The target is a thioredoxin-dependent peroxiredoxin from Arthrobacter, a type of enzyme that reduces peroxides. The binder's site consists mostly of loops rich in aromatic side chains, with some helix alongside.

Target sequence: MPLEVGVASPEFALANQFGETVESASLTGGAVVVFFPFAFSRICTDELGELRDNLEMFDAAGVALVAIAVDHKYTLRAFADVNDISFDLLADFWPHGSVTRAYDAFDEANGYAQRVSYVLDGNGTVRSVITAAHGQGRPIAEYSRALSLVEDVL

Starting minibinder, 65 residues long: MSEEEEELEELSAEERRKIAKIIWAQIHELDQELESSGEDDEDDEELQELIVELEKLIVVIFDDI

In silico complex, binder last:
Amino acid sequence: MPLEVGVASPEFALANQFGETVESASLTGGAVVVFFPFAFSRICTDELGELRDNLEMFDAAGVALVAIAVDHKYTLRAFADVNDISFDLLADFWPHGSVTRAYDAFDEANGYAQRVSYVLDGNGTVRSVITAAHGQGRPIAEYSRALSLVEDVL
Amino acid sequence: MSEEEEELEELSAEERRKIAKIIWAQIHELDQELESSGEDDEDDEELQELIVELEKLIVVIFDDI
Repeated sequence: MPLEVGVASPEFALANQFGETVESASLTGGAVVVFFPFAFSRICTDELGELRDNLEMFDAAGVALVAIAVDHKYTLRAFADVNDISFDLLADFWPHGSVTRAYDAFDEANGYAQRVSYVLDGNGTVRSVITAAHGQGRPIAEYSRALSLVEDVL
Repeated sequence: MSEEEEELEELSAEERRKIAKIIWAQIHELDQELESSGEDDEDDEELQELIVELEKLIVVIFDDI
């Protein structure tokens, strides 16, 4: 079960695809945190491509967009290059899935992240949770809807 | 169920998880080797490519994500 709305989100400090550390504490305008299973899988490629094509909504809301998987940073870099992804892809690689687990987004049976997205306010409080039906991606409209609801509180 | 279908089903979820864990551990060892060498080392590019290829193999192992 994902984290509940209203709880404080776990802190993280993870390398992005360029090897730069991104700390959750630096995301003071709020954030959308997108957990996904693996770079180069079909559904993840489609989902992250849709986020790439719709960055303006995150910029307009003043929130950071980061995506987290258990991939190594070099794999995330290769994936970002092929797919023209400019937002941060964060490597929850070692210890394997430790941040993903803290966010209650880890699939213990398979060892990778579930398709769970969290919308966090500037204090790191969970304000919305977006999940996907089995075998499907998270629709872009769900992010738009979640950001509309949070703008009234941010 | 045919014999060929049974062979494909030999890789249970538990077996896939175990294989992935081995691959992740191998990637970690390669990553540590990269940290001990200089950025301009030609072998670093080969190790980086190997890491990427190993992670793509994990995607193949899980098949439908």

All structures and binding effects described here come from computation, and none has been measured in a laboratory.

The binder's second helix lies along target residues His72, Phe93, Trp94 and His96. Its third helix runs from the target's Tyr74 and Thr75 toward Phe38 and Phe40, and its tail meets the target's Phe38 and Tyr112. Each step alters the working design, meaning the best so far, and is compared with it.

## Step 1: W24H, V52I and E55M

Binder Trp24 touches the target's Phe38, His96 and Gly111, and binder Val52 meets target Tyr74 and Ala78. Binder Glu55 hydrogen-bonds to the target's Thr75 and His72 backbone. Is the W24H, V52I, E55M variant's predicted binding stronger or weaker?

Weaker, so the changes are dropped. The new His24 hydrogen-bonds to target His96 but leaves Phe38 and Gly111. Ile52 keeps the same neighbours, while Met55 loses both hydrogen bonds. That loss may matter, though no change is isolated here.

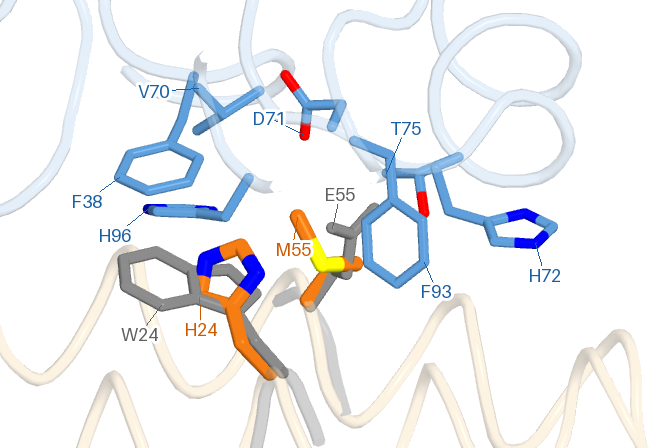
E55M and W24H near target Phe38, His72, Thr75 and His96, with old side chains in gray, new ones in orange and target residues in blue. Only one of the repeated predictions is pictured each time, with dashes for its possible hydrogen bonds; the discussion ignores those that don't recur across predictions.

## Step 2: Q48E

Gln48, in the binder's third helix, rests against target Tyr74. Might the Q48E variant be expected to bind more poorly?

No; binding should be similar, and Gln48 stays. Glutamate also touches Tyr74, which suggests that this contact tolerates a negative charge.

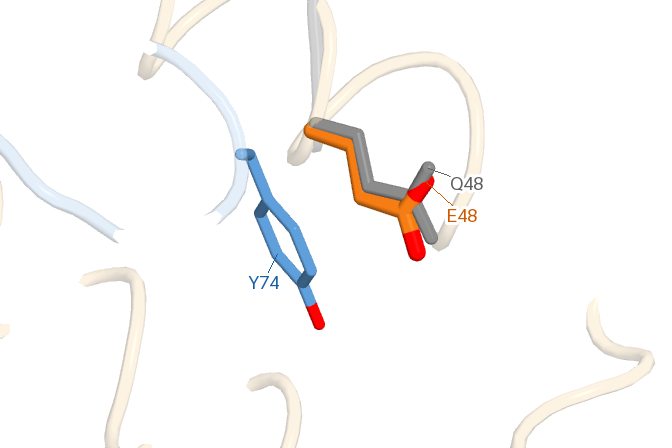
Q48E beside target Tyr74.

## Step 3: H28Y, I51Y and I65Y

Binder His28 touches target Phe93 and hydrogen-bonds to Trp94, and binder Ile51 meets target His72 and Tyr74. The binder's last residue, Ile65, lies against target Phe38 and Tyr112. How would binding shift with H28Y, I51Y and I65Y?

It would likely weaken greatly, and none is kept. The binder can no longer be placed reliably, so its contacts are unknown. The bulky tyrosines may crowd the interface.

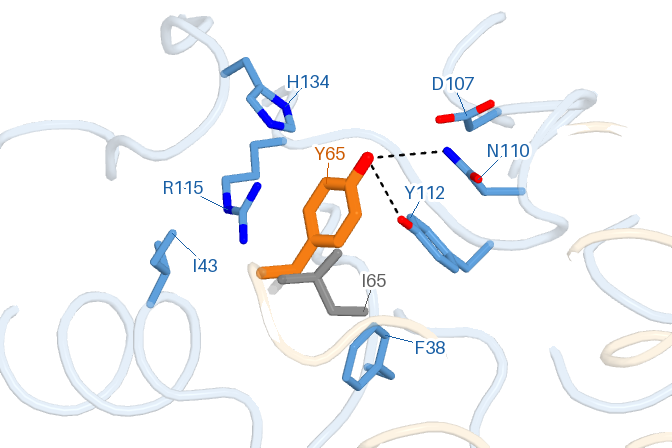
I65Y with target Phe38, Ile43, Tyr112 and Arg115.

## Step 4: I27G, E55D and K56F

Binder Ile27 contacts target His72 and Phe93, binder Glu55 bonds to target His72 and Thr75, and binder Lys56 lies along target Phe40. Which word fits the predicted binding with I27G, E55D and K56F: stronger or weaker?

Weaker by far, and the set is discarded. No dependable bound arrangement emerges. Glycine removes a side chain and can loosen a helix, but the blame cannot be assigned to it alone.

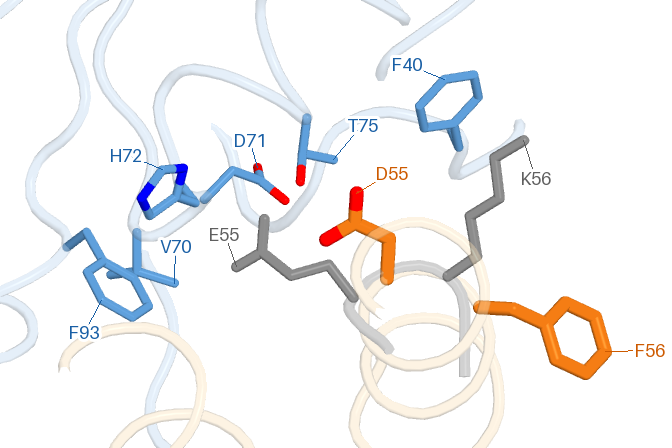
E55D and K56F laid onto the earlier design's pose, near target Phe40, Asp71, His72 and Thr75.

## Step 5: E55Q

While bonding to target His72 and Thr75, binder Glu55 sits close to another negative charge, target Asp71. Might the neutral E55Q variant be expected to bind more poorly?

Yes, poorer binding is expected, so Glu55 stays. Glutamine gains a hydrogen bond to Asp71 but loses those to Thr75 and the His72 backbone. The original bonds seem to be worth more than relief from repulsion.

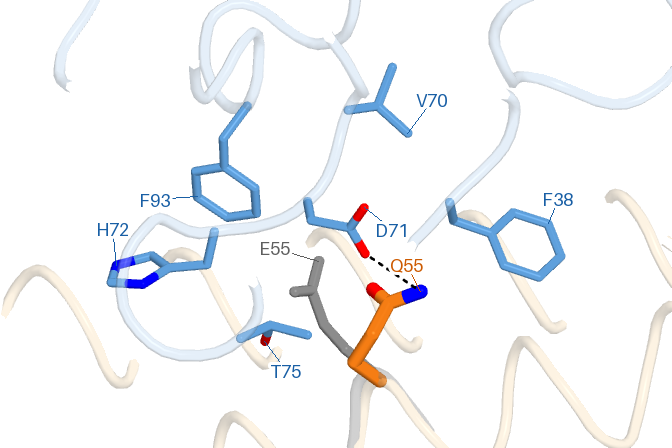
E55Q among target Asp71, His72 and Thr75.

## Step 6: E55D, K56R and V59I

Along the binder's third helix, Glu55 bonds to target His72 and Thr75, Lys56 meets target Phe40, and Val59 touches target Phe38 and Ser41. How would binding shift if the binder took on E55D, K56R and V59I?

It would probably not shift, and the working design stands. Asp55 preserves both hydrogen bonds, Arg56 still meets Phe40, and Ile59 touches Phe38 and Phe40. A shorter acid appears workable in this combination, hinting that the trouble in step 4 involves I27G or K56F.

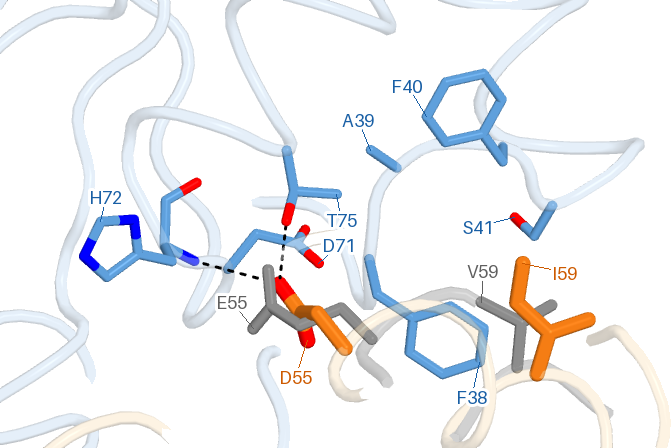
E55D and V59I near target Phe38, Phe40, His72 and Thr75.

## Step 7: I65V

Binder Ile65 touches target Phe38 and Tyr112, and its backbone hydrogen-bonds to target Ser41. Pick the word for the I65V variant's predicted binding: stronger or weaker?

Much stronger, and I65V joins the working design. Valine, one carbon smaller, keeps those contacts and adds target Pro37. It may seat the tail more snugly, but the Pro37 contact also appears in variants that do not improve, so contacts alone do not explain so large a gain.

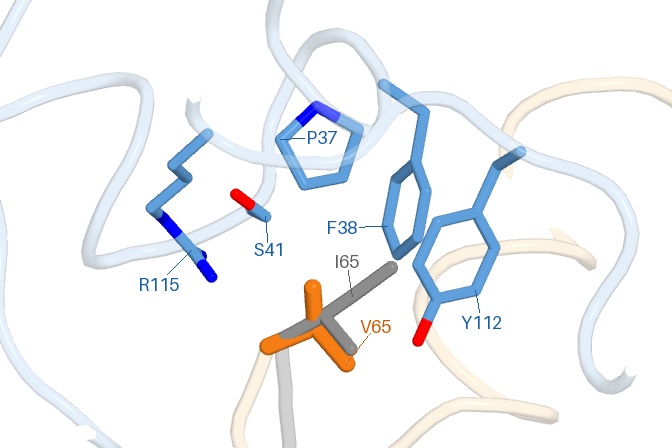
I65V with target Pro37, Phe38, Ser41 and Tyr112.

## Step 8: F62N

Phe62, in the binder's tail, nestles against target Phe38, Asn110 and Tyr112. Might the F62N variant be expected to bind more poorly?

Yes, far poorer binding is expected, and Phe62 stays. Asparagine still reaches Phe38 and Tyr112 but loses Asn110. A small polar amide is probably a poor substitute for a broad hydrophobic ring beside these aromatics.

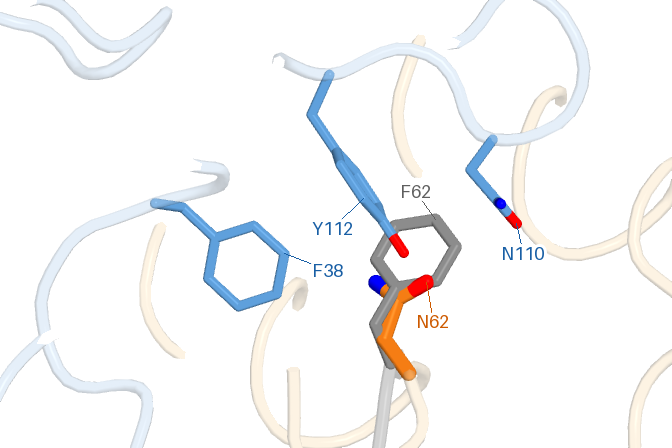
F62N beside target Phe38, Asn110 and Tyr112.

## Step 9: E55P

Binder Glu55 reaches from the third helix to target Asp71, His72 and Thr75. How would binding shift with E55P?

It would likely weaken sharply, so the change is rejected. Proline touches only Thr75 and makes neither of glutamate's hydrogen bonds. Lacking a backbone NH, it may also disturb the helix.

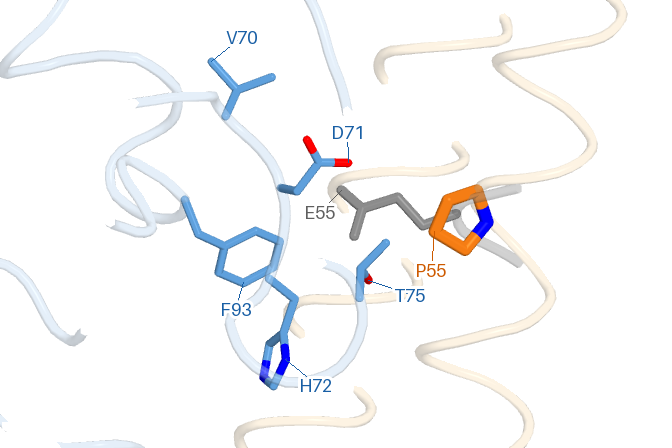
E55P near target Asp71, His72 and Thr75.

## Step 10: R17F

Arg17, in the binder's second helix, lies against target Ala109 and Asn110. Is the R17F variant's modelled binding stronger or weaker?

Weaker, and Arg17 remains. Phenylalanine keeps Asn110 and trades Ala109 for target Gly111. A flexible side chain with a polar tip may suit this loop better than a rigid ring does.

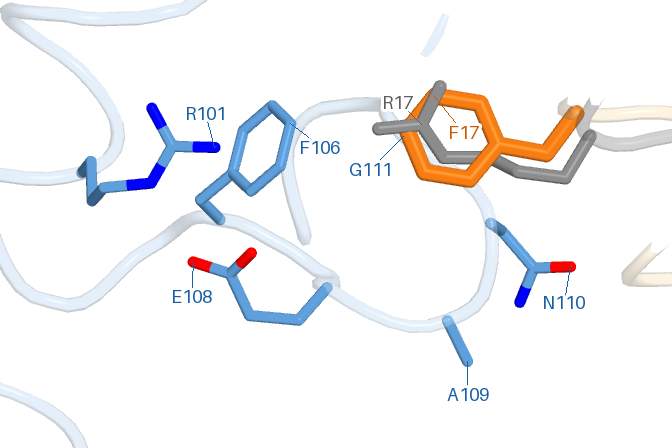
R17F with target Ala109, Asn110 and Gly111.

## Step 11: L34I, I51V and E55P

Binder Leu34 and Ile51 both touch target Tyr74, with Ile51 also meeting target His72. Binder Glu55 bonds to target His72 and Thr75. Might L34I, I51V and E55P together be expected to impair binding?

Yes, much poorer binding is expected, and all are dropped. Ile34 only grazes Tyr74, Val51 keeps its neighbours and adds a backbone hydrogen bond to Thr75, and Pro55 loses glutamate's bonds. E55P alone causes a large predicted loss, so the other changes cannot be judged.

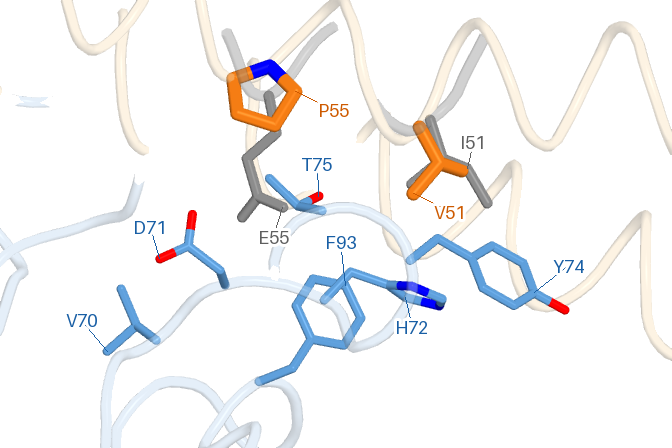
E55P and I51V near target His72, Tyr74 and Thr75.

## Step 12: I58V

Ile58, in the binder's third helix, leans on target Phe38. How would binding shift if the binder took on I58V?

It would likely weaken, so Ile58 stays. Valine still touches Phe38 but probably covers less of its ring. The trimming favored at binder position 65 does not transfer here.

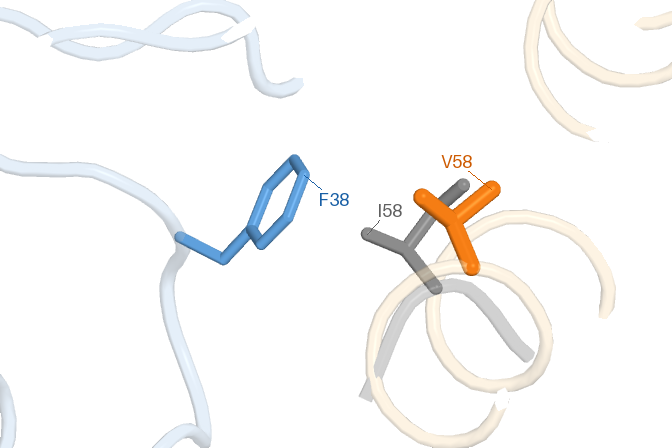
I58V beside target Phe38.

## Step 13: D64M

Asp64, in the binder's tail, only brushes target Ile43. Which describes the D64M variant's predicted binding: stronger or weaker?

Weaker, and Asp64 is retained. Methionine finds no lasting contact, while neighbouring Val65 loses target Pro37, Phe38 and its bond to Ser41. Asp64 may therefore help position the tail despite making little contact itself.

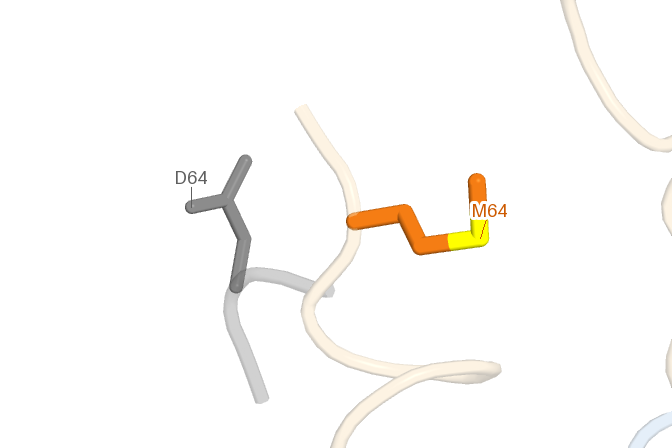
D64M, with the old binder laid onto the new pose and no target residue close enough to draw.

## Step 14: K56M, F62W and V65F

Binder Lys56 meets target Phe40. Binder Phe62 and Val65 share target Phe38 and Tyr112, and Val65 also reaches target Pro37 and Ser41. Might the K56M, F62W, V65F variant be expected to bind more poorly?

Yes, it should bind far more poorly, and it is set aside. Met56 and Trp62 keep their predecessors' partners, but Phe65 has no stable contact and binder Ile58 loses Phe38. An oversized residue at 65 is a plausible cause, consistent with step 3, though neither step isolates it.

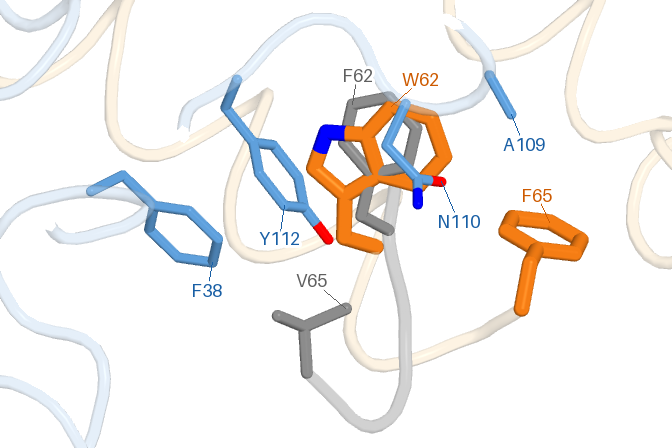
V65F and F62W near target Phe38, Asn110 and Tyr112, with the old binder laid onto the new pose.

## Step 15: I27A, H28R and V59P

Binder Ile27 touches target His72 and Phe93, binder His28 meets target Phe93 and hydrogen-bonds to Trp94, and binder Val59 now rests on target Phe38 and Phe40. How would binding shift with I27A, H28R and V59P?

It would probably strengthen, and all three enter the working design. Ala27 keeps only Phe93, Arg28 touches Phe93 and Trp94 without the hydrogen bond, and Pro59 retains both phenylalanines. Elsewhere, binder Trp24, Asp31 and Glu55 gain close contact with target Tyr112, Phe93 and His72 respectively, while binder Leu34 and Ile51 leave target Tyr74. The helices may settle into a better fit, but no single change can take the credit.

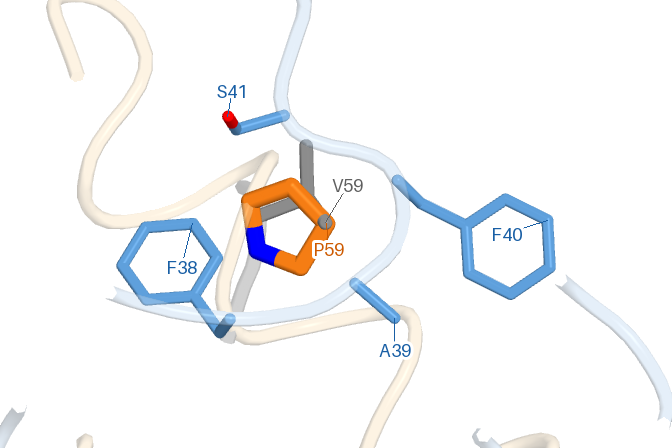
V59P with target Phe38, Ala39, Phe40 and Ser41.

## Step 16: D63P

Asp63, in the binder's tail, has no lasting contact with the target. Is the D63P variant's computed binding stronger or weaker?

Neither; it is about equal, and Asp63 stays. Proline also makes no stable contact, which may explain the tolerance. Binder Val65 gains a backbone hydrogen bond to target Arg115 without evident benefit.

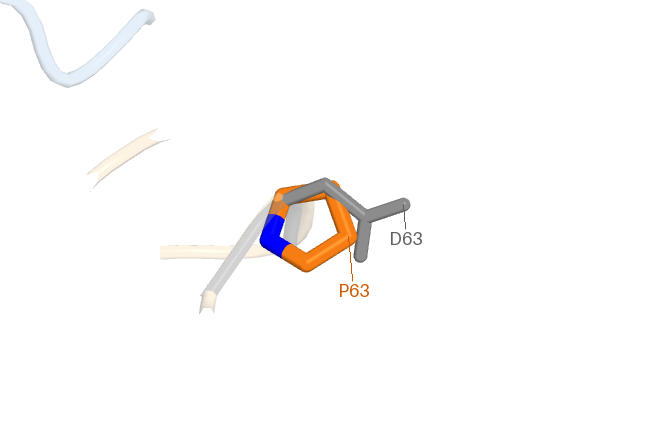
D63P, with no target residue near enough to draw.

## Step 17: V52I

Val52, in the binder's third helix, touches target Tyr74. Might V52I alone be expected to impair binding?

No; binding should be similar, and Val52 remains. Isoleucine adds target Ala78, and binder Leu34 regains Tyr74. Extra contact at this end of the site seems to bring little.

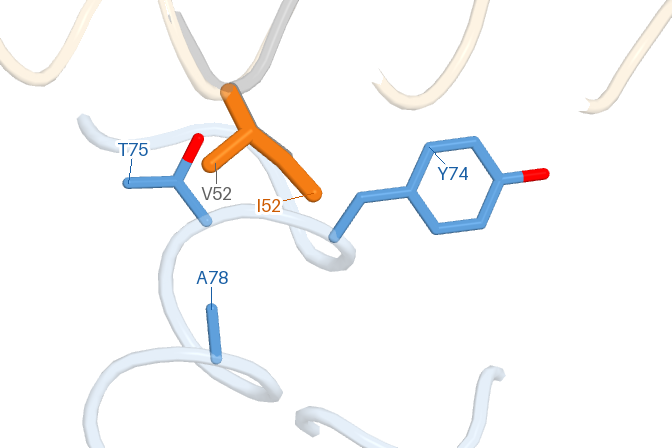
V52I beside target Tyr74, Thr75 and Ala78.

## Step 18: G38P

Binder Gly38 lies in the loop between the second and third helices, without a consistent target partner. How would binding shift with G38P?

It would probably not shift, so glycine stays. Proline finds no partner either, and the loop apparently tolerates stiffening.

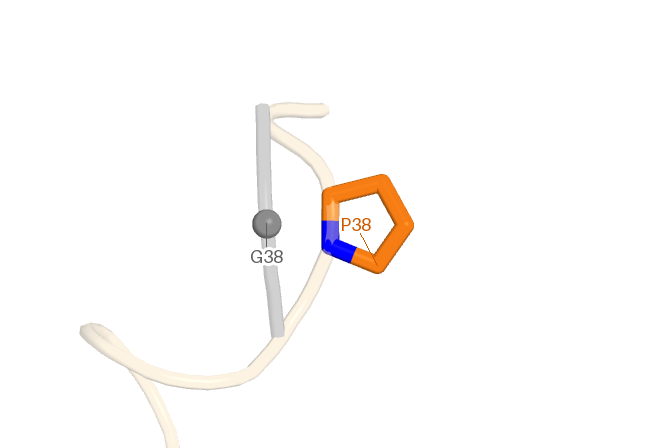
G38P, with no target residue within drawing range.

## Step 19: F62N

In the present working design, binder Phe62 touches target Phe38 and Tyr112 but no longer Asn110. Pick the word for predicted binding with F62N in this setting: stronger or weaker?

Far weaker, and Phe62 is kept. This time the binder has no trustworthy placement at all. Since the Asn110 contact is already absent, the ring's value probably lies in its fit against the target's aromatics.

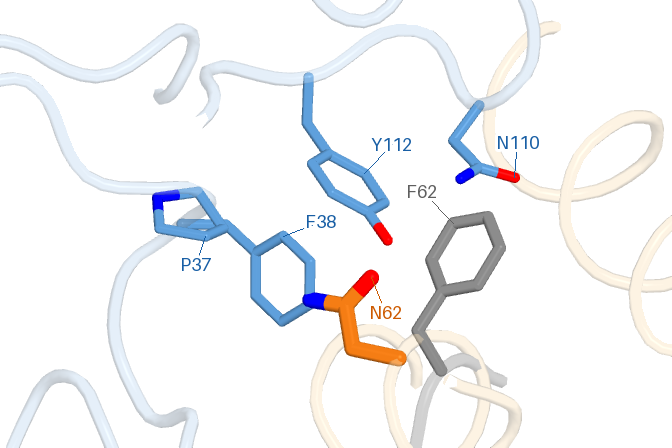
F62N laid onto the earlier design's pose, near target Pro37, Phe38, Asn110 and Tyr112.

## The resulting design

The best design carries I27A, H28R, V59P and I65V, and is predicted to bind far better than the starting one, with a confidently modelled interface.

Final sequence: MSEEEEELEELSAEERRKIAKIIWAQARELDQELESSGEDDEDDEELQELIVELEKLIPVIFDDV

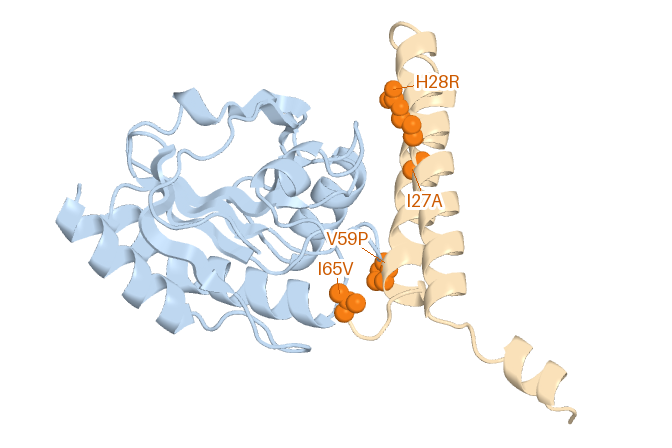
The whole final complex, with the target in pale blue, the binder in pale orange and side chains that differ from the start as orange spheres.

## What this target wants

The predictions favor closely sized hydrophobic side chains around the target's Phe38 and Tyr112. On the binder, that means isoleucine over valine at 58, phenylalanine over asparagine at 62, and a compact valine at 65. They also favor an acid at binder position 55 that hydrogen-bonds to the target's Thr75 and His72 backbone, even with Asp71 nearby.

Along the binder's second helix, the favored design places Arg17 by target Asn110, Trp24 against target His96, and Asp31 in a hydrogen bond with target His72, although the last two are never changed alone. Binder Ala27, Arg28 and Pro59 are favored as a set. Binder positions 38, 48, 52 and 63 tolerate the substitutions tried.

The predictions argue against glutamine or proline at binder position 55, asparagine at 62, phenylalanine at 17 and methionine at 64. Large aromatics at 65 also look unfavorable, though that evidence comes only from combined changes.